The target was ADP-ribose pyrophosphatase from a bacterium of the candidate phyla, possibly just one domain of the protein. Its binding site spanned strands, helices and loops, with hydrophobic side chains lying among many lysines and arginines.

Target sequence: MKTPEKLLSRRLGYKGKNITVFRDIISLKGRKLKRDLITHPGSAVILPILDLKNKTIILIRQYRYAAKMYMIEAPAGTRDKGESTLACAKREIMEETGYKARRFKKIVNFYPTPGVMNENMDVYIATGLTPAVKKPDWDEDIEVIEITLDKALNLIEKGKIRDAKTITSLLMLERLLNSKGKKPHL

Starting minibinder, 70 residues: SFGEGFDFDNEEDLELLQALLLIWLEGDDEPPNPDSYESAEDVQEHKELLVRVQARLPIVRRENRRRRGE

Predicted complex (target, then binder):
Amino acid sequence: MKTPEKLLSRRLGYKGKNITVFRDIISLKGRKLKRDLITHPGSAVILPILDLKNKTIILIRQYRYAAKMYMIEAPAGTRDKGESTLACAKREIMEETGYKARRFKKIVNFYPTPGVMNENMDVYIATGLTPAVKKPDWDEDIEVIEITLDKALNLIEKGKIRDAKTITSLLMLERLLNSKGKKPHL
Amino acid sequence: SFGEGFDFDNEEDLELLQALLLIWLEGDDEPPNPDSYESAEDVQEHKELLVRVQARLPIVRRENRRRRGE
């Protein structure tokens, strides 16, 4: 039997650029519980495919203050107000990699951390890449990495790719390519 | 296009090309899907390419099994 959690009250804890933190009091099975909630507008994640036959993709490397390390990641970003995740994907690939893409296909949707926040991520593969003007912010130092899917998967195995959205996206792409490639003609 | 650089006598190439085409075409209607394609011409090109791949792939698979004695 499903017992929904019902909101009784909400207090604003913090409002930042991309997140808002609430303290909620909810009802569960007739009892009050506290839920700390971080809200987020949602994100688009892009796997740009530069070369289809060799499965060469574009990743980025950037410093992540929260983890205190450089991370190898799929290009990604937070939705602007009123922006679809597709529009976000088109904007973010250009801003972060300097490419635009002709075609986008959503391959997976997920919640990276539902226990603490409602951030939701749509993952797109993107093809038909052409150079465009990159417009990085003054505080962004993003390295663009061209890498084959097989080498990227090896970096996951070696613990060199540690970003959850990137691992999820790469593994999902690999699974789709394998399962659909082996599909019989009947 | 998706077909450039693929060897239609190579089983692994055809399997990869089939996978890419199926990823892009499955779930799409005849008109361009704005989430997947820029134009109706792209959709039609990929549909025609998929037909060619799916006609060729069983032939190449059968030939490879014959060479291995399977």
């Amino acid at each position: 039997m499903k017992t929904p959690e019902k909101l009784l009250s909400r207090r604003l804890g913090y409002k930042g650029k991309n997140i808002t933190v609430f303290r909620d009091i909810i009802s569960l099975k007739g009892r009050k519980l506290k839920r700390d909630l971080i809200t987020h507008p949602g994100s688009a994640v892009i796997l740009p495919i530069l070369d289809l036959k060799n499965k060469t993709i574009i990743l980025i490397r950037q410093y992540r203050y929260a983890a205190k390390m450089y991370m190898i990641e799929a290009p990604a970003g937070t939705r602007d107000k009123g922006e679809s995740t597709l529009a976000c994907a088109k904007r973010e690939i250009m801003e972060e990699t300097g490419y635009k893409a002709r075609r986008f296909k959503k391959i997976v949707n997920f919640y990276p951390t539902p226990g603490v926040m409602n951030e939701n991520m749509d993952v797109y593969i993107a093809t038909g890449l052409t150079p465009a003007v990159k417009k990085p912010d003054w505080d962004e130092d993003i390295e663009v990495i061209e890498i084959t899917l097989d080498k990227a998967l090896n970096l996951i195995e070696k613990g060199k790719i540690r970003d959850a959205k990137t691992i999820t996206s790469l593994l999902m792409l690999e699974r789709l390519l394998n399962s659909k490639g082996k599909k019989p003609h009947l | 296009s998706f077909g450039e650089g693929f060897d239609f006598d190579n089983e692994e190439d055809l399997e990869l090309l089939q996978a890419l085409l199926l990823i892009w075409l499955e779930g799409d209607d005849e008109p361009p899907n704005p989430d997947s394609y820029e134009s109706a011409e792209d959709v039609q090109e990929h549909k025609e390419l998929l037909v060619r791949v799916q006609a060729r792939l069983p032939i190449v698979r059968r030939e490879n099994r014959r060479r291995r004695g399977e």

The binder's first helix lay against target L52, L176 and L177 and reached the strand residues R103 to K105, I125 and T127. Its loops and second helix added contacts around that patch. Every effect on binding described here, like every structure, was computed rather than measured. In each round, a script mutated the working design, meaning the best one so far.

Round 1 tried I23W in the first helix, where the isoleucine rested on target L176 and K180. When this was modeled, the complex was greatly destabilized, and the mutation was dropped. No reliable bound structure emerged, but the indole may have been too bulky for the space.

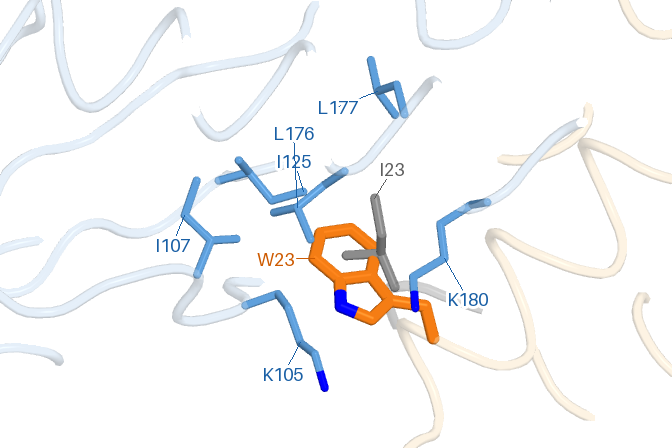
I23W, with the old side chain in gray, the new one in orange, and target K105, I107, I125, L176, L177 and K180 in blue. In every panel, a dashed line is a polar contact in that particular model; only those that persist from model to model count as bonds in the text.

Round 2 combined L16M, P34Y and P58N. In the first helix, L16 touched target K53, K55 and L177; loop residue P34 grazed target L86; and P58 in the second helix met target H185. The predicted interaction lost strength against the working design. M16 gave up target K53, Y34 found no stable partner, and N58 hydrogen-bonded to the target's H185 backbone. The loss could not be assigned to any one mutation.

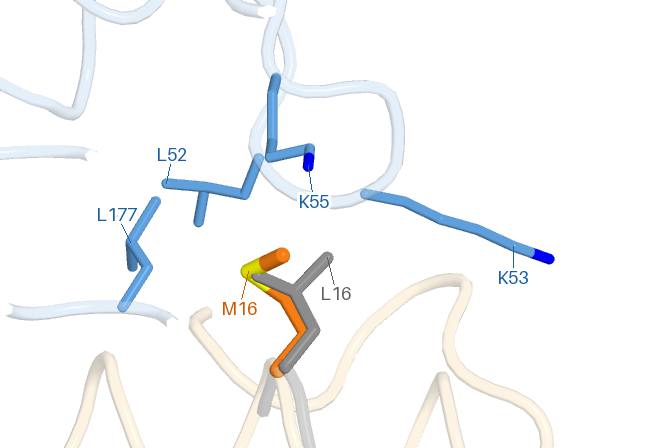
L16M with target L52, K53, K55 and L177.

Round 3 made H46E in the second helix, where the histidine leaned on target R103. The change was predicted to be about neutral for binding and was not kept. The glutamate formed a salt bridge with that arginine, perhaps earning only enough to offset the cost of stripping water from the charges.

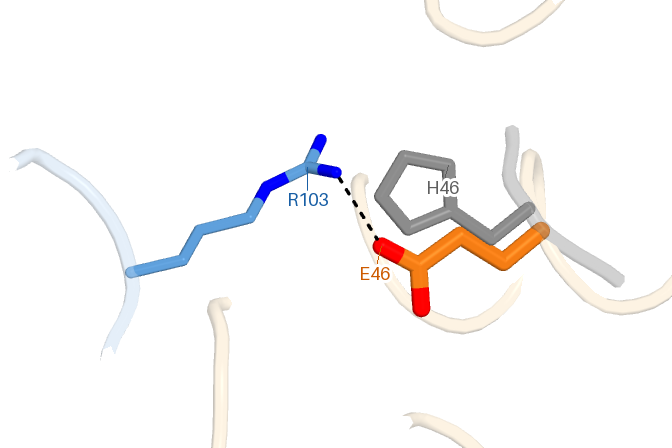
H46E beside target R103.

Round 4 put S1E at the binder's N-terminus, which had no lasting contact with the target. Computed affinity held, and serine stayed. The glutamate only brushed target L52, probably too peripheral a contact to matter.

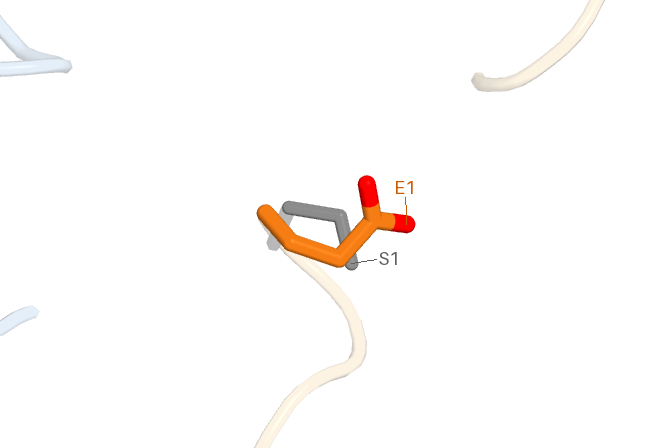
S1E, with no target residue near enough to draw.

Round 5 tried H46F, again replacing the histidine against target R103. In the model, the complex was stabilized, and H46F joined the working design. Phenylalanine kept the same partner, so the gain presumably lay in the quality of the contact: a phenyl ring can cover an arginine's aliphatic stem or form a cation-pi interaction with its tip.

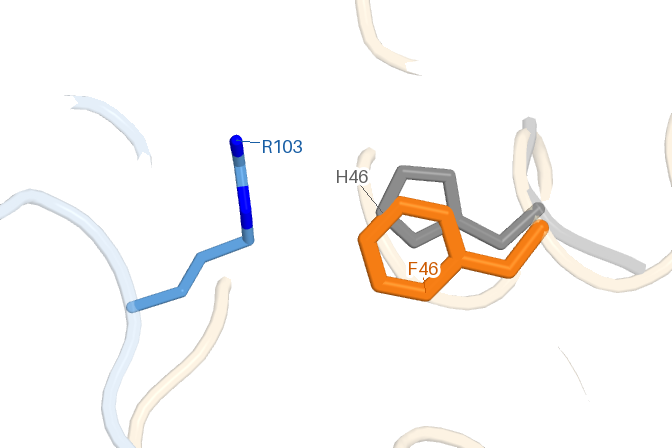
H46F beside target R103.

Round 6 brought F2Y, A19P and W24N. Loop residue F2 touched target L52. In the first helix, A19 sat against target L177 and K180, and W24 covered target R103, F104, K105, I125 and T127. The predicted interaction was far weaker than the working design's, and the binder could not be placed with confidence. Proline may have disrupted the helix, and asparagine would offer little hydrophobic surface, but neither was tested alone.

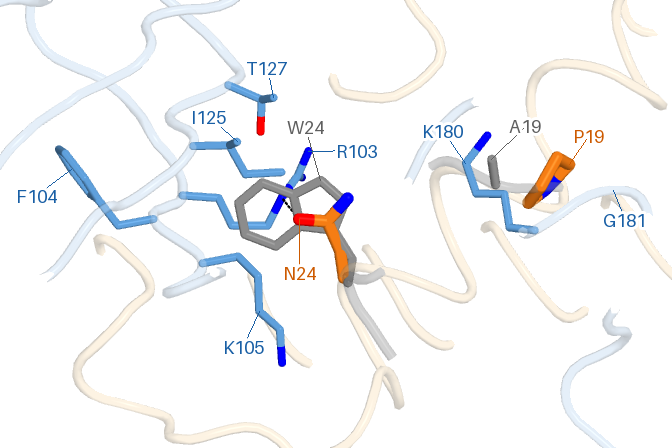
W24N and A19P with target R103, F104, K105, I125, T127, K180 and G181.

Round 7 made I23S, at the isoleucine contacting target L176 and K180. The change badly hurt predicted binding and left no trustworthy arrangement to inspect. Taken with the tryptophan result, this suggested that the position needed a hydrophobic side chain of moderate size.

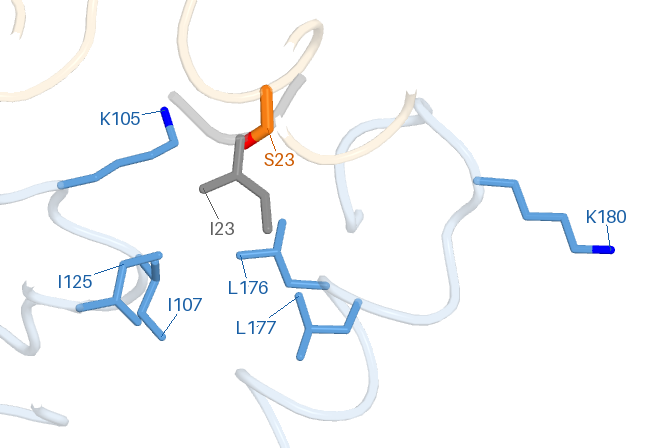
I23S with target K105, I107, I125, L176, L177 and K180.

Round 8 combined L16Y, A19S and R61V. L16 lay on target K53, K55 and L177, and A19 on target L177 and K180, while R61 in the second helix hydrogen-bonded to the target backbone at G181 and K183. Expected affinity fell sharply. Y16 kept leucine's partners and added a hydrogen bond to the target's L52 backbone, but S19 merely skimmed target G181 and V61 lost its hold. Binder E15 also lost a salt bridge to target K182. Loosening along that stretch plausibly outweighed the new bond.

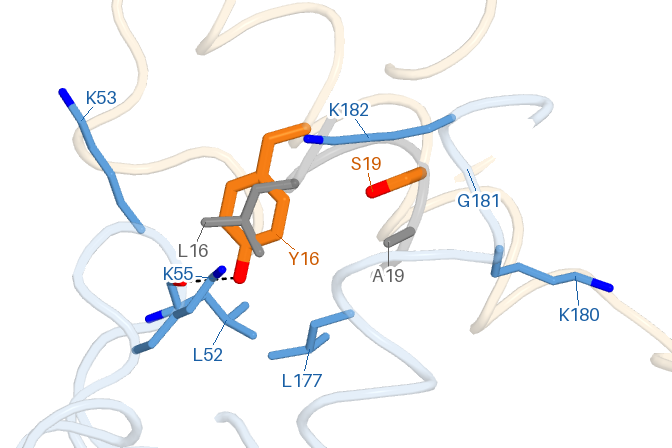
L16Y and A19S with target L52, K53, K55, L177, K180, G181 and K182.

Round 9 tried W24F, at the tryptophan spanning target R103, F104, K105, I125 and T127. When it was modeled, the complex became more stable, and the mutation was carried forward. Phenylalanine retained all those partners, and binder E26 picked up a salt bridge to target K180. The smaller ring may have seated more comfortably against the strands.

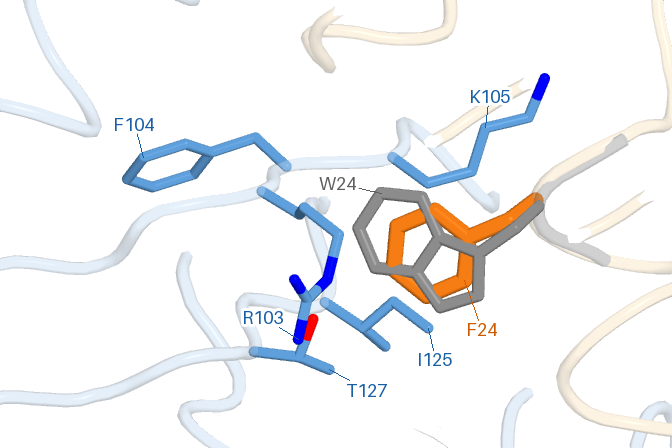
W24F with target R103, F104, K105, I125 and T127.

Round 10 grouped L16F with the loop mutations D35M and E38D. L16 contacted target K53, K55 and L177, D35 formed a salt bridge with target K106, and E38 grazed target R103. The computed interaction lost strength against the working design. F16 traded target K53 for L52, and D38 settled against target R103, but M35 only brushed target F104 and K105. Losing the salt bridges from binder D35 and E26 may have contributed.

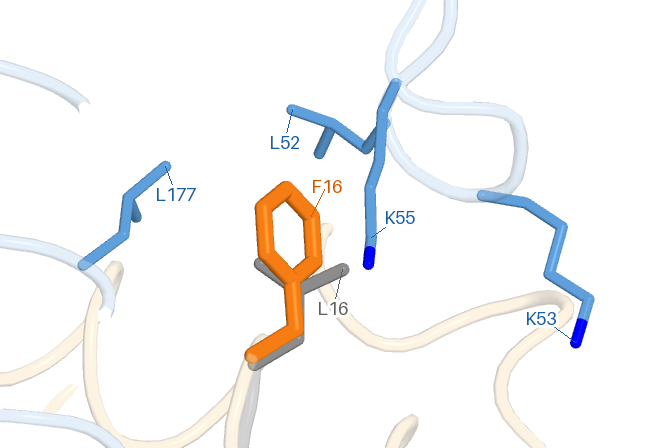
L16F with target L52, K53, K55 and L177.

Round 11 made L20F in the first helix, where leucine touched target L52 and L177. The change was roughly neutral for predicted binding, so leucine stayed. The ring also reached target I49, while binder D42 lost a salt bridge to target R103, possibly an even trade.

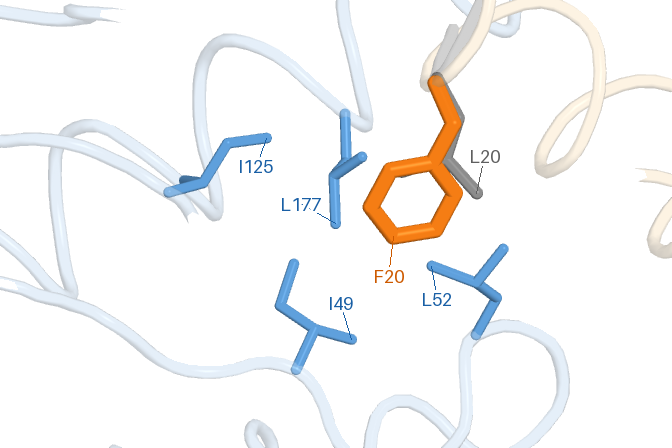
L20F with target I49, L52, I125 and L177.

Round 12 tried F2E, at the loop phenylalanine resting on target L52 and R103. As a result, modeled affinity decreased. Glutamate made a salt bridge with the arginine but left the leucine, suggesting that the ring's packing was worth more than a charge pair.

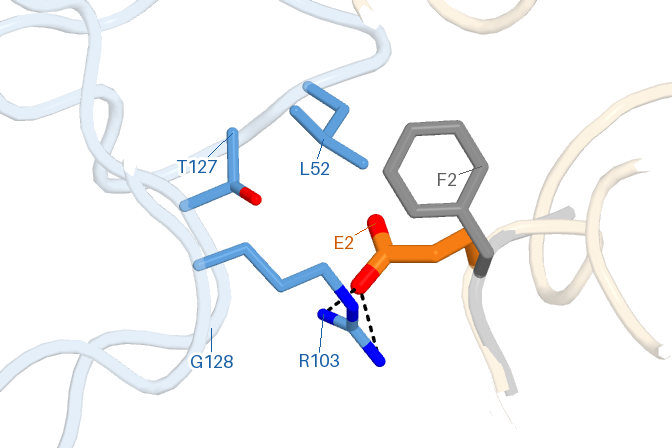
F2E with target L52, R103, T127 and G128.

Round 13 made L16I alone, at the leucine against target K53, K55 and L177. The modeled complex was about as stable as before, and the mutation was not adopted. Isoleucine kept only target K55, so this position's other contacts were apparently not essential.

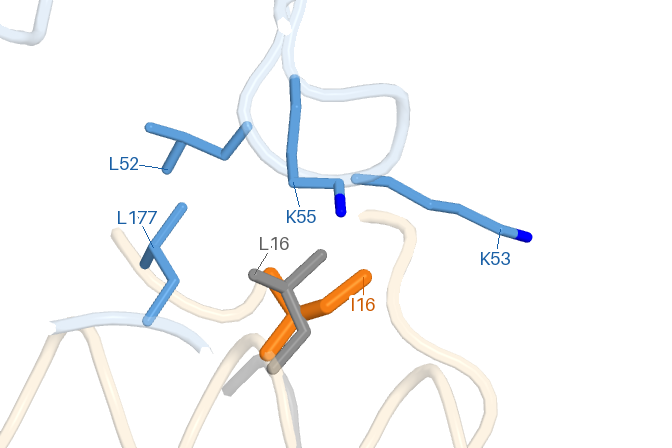
L16I with target L52, K53, K55 and L177.

Round 14 combined E26Y, S36W and L57Y. Loop residue E26 had a backbone hydrogen bond to target K105 and a salt bridge to target K180. S36, also in the loop, touched target K105, and L57 in the second helix grazed target G181. The predicted interaction lost a great deal of strength. W36 lay against target F104 and K105 and paired backbones with the former, but both tyrosines made only glancing contacts. Binder E15 and D42 lost salt bridges too, so poorer charge pairing was a possible cause.

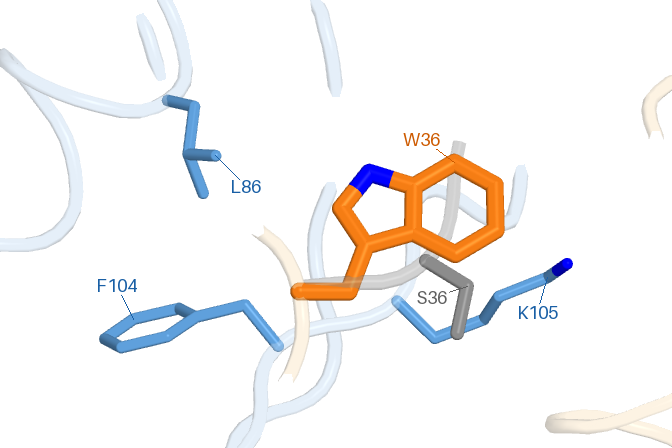
S36W with target L86, F104 and K105.

Round 15 brought P32Q and E38Y in the loop and V43R in the second helix. E38 lightly touched target R103, and the other two had no persistent partner. The changes helped predicted binding, and all three were kept. Y38 now rested on target R103, and binder S36 and the F24 backbone gained hydrogen bonds to target K105, while Q32 and R43 still made no regular contact. Another ring against the arginine was a plausible explanation, though E38Y was never isolated.

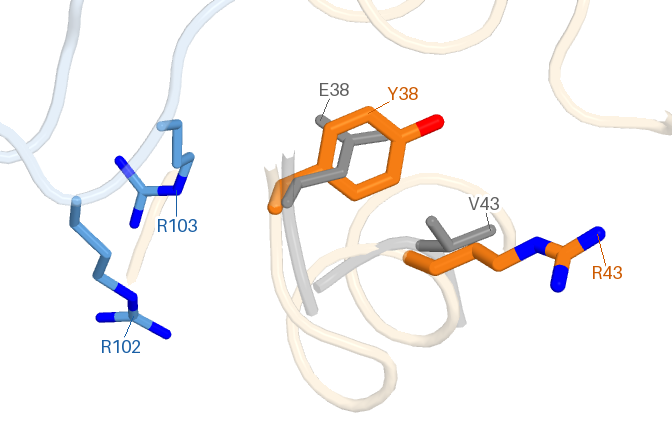
E38Y and V43R with target R102 and R103.

Round 16 tried E26D, shortening the loop residue that engaged target K105 and K180. Predicted affinity held, and glutamate remained. Aspartate preserved the backbone hydrogen bond but not the salt bridge, which implied that this bridge alone counted for little.

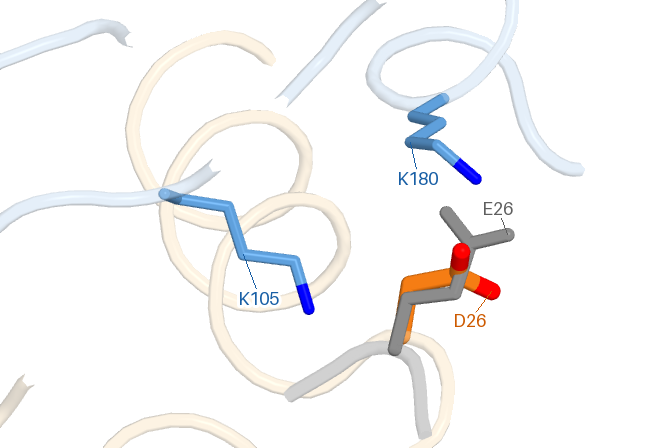
E26D with target K105 and K180.

Round 17 made P34E, at a loop proline that by then grazed target Y124. When it was modeled, stability was essentially unaffected, and proline stayed. The new residue's backbone hydrogen-bonded to target Y124, but binder F24 lost target F104 and binder S36 lost its bond to target K105, so gains and losses may have canceled.

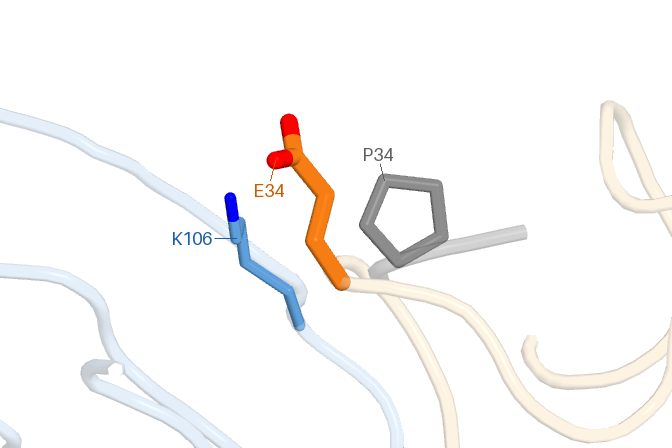
P34E with target K106.

Round 18 tried G3D in the N-terminal loop, where glycine had no consistent target contact. The computed interaction kept about the strength of the working design, which stood unchanged. Aspartate found no partner either, the likely reason it made little difference.

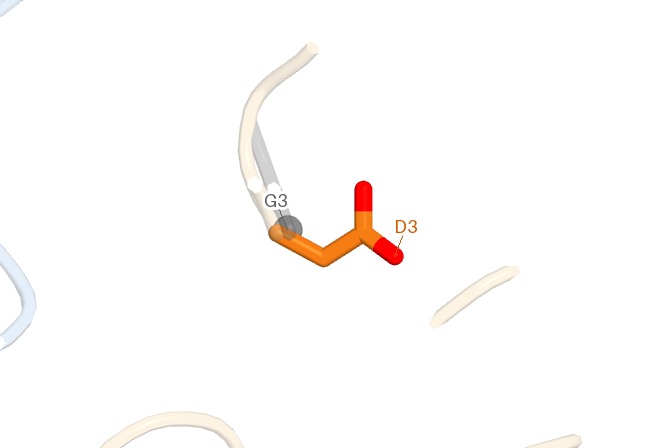
G3D, with no target residue near enough to draw.

The best design overall carried W24F, P32Q, E38Y, V43R and H46F. It was predicted to bind far better than the start, with a confidently modeled interface.

Final sequence: SFGEGFDFDNEEDLELLQALLLIFLEGDDEPQNPDSYYSAEDRQEFKELLVRVQARLPIVRRENRRRRGE

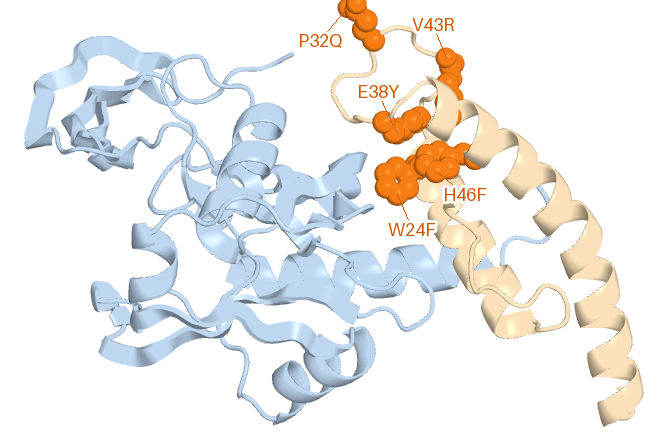
The final complex, with the target in pale blue, the binder in pale orange and side chains that differ from the start as orange spheres.

The predictions favored a first helix with a hydrophobic face of well-matched sizes. Binder L16, A19 and L20 covered the region around target L52 and L177, I23 met target L176 and K180, and phenylalanine outdid tryptophan at binder position 24 on the strands. L16I and L20F were tolerated without benefit. Around target R103, the models preferred aromatic rings, supplied by binder F2, F46 and, less certainly, Y38. Acidic binder residues D13, E15, E26, D35 and D42 paired with the surrounding lysines and arginines.

The models disfavored a very bulky or small polar residue at binder position 23, and an acid in place of F2. Combinations that replaced binder A19 or removed several salt bridges also fared poorly, though their individual causes remained unresolved. Despite the site's positive charge, no single mutation that added an acid improved predicted binding.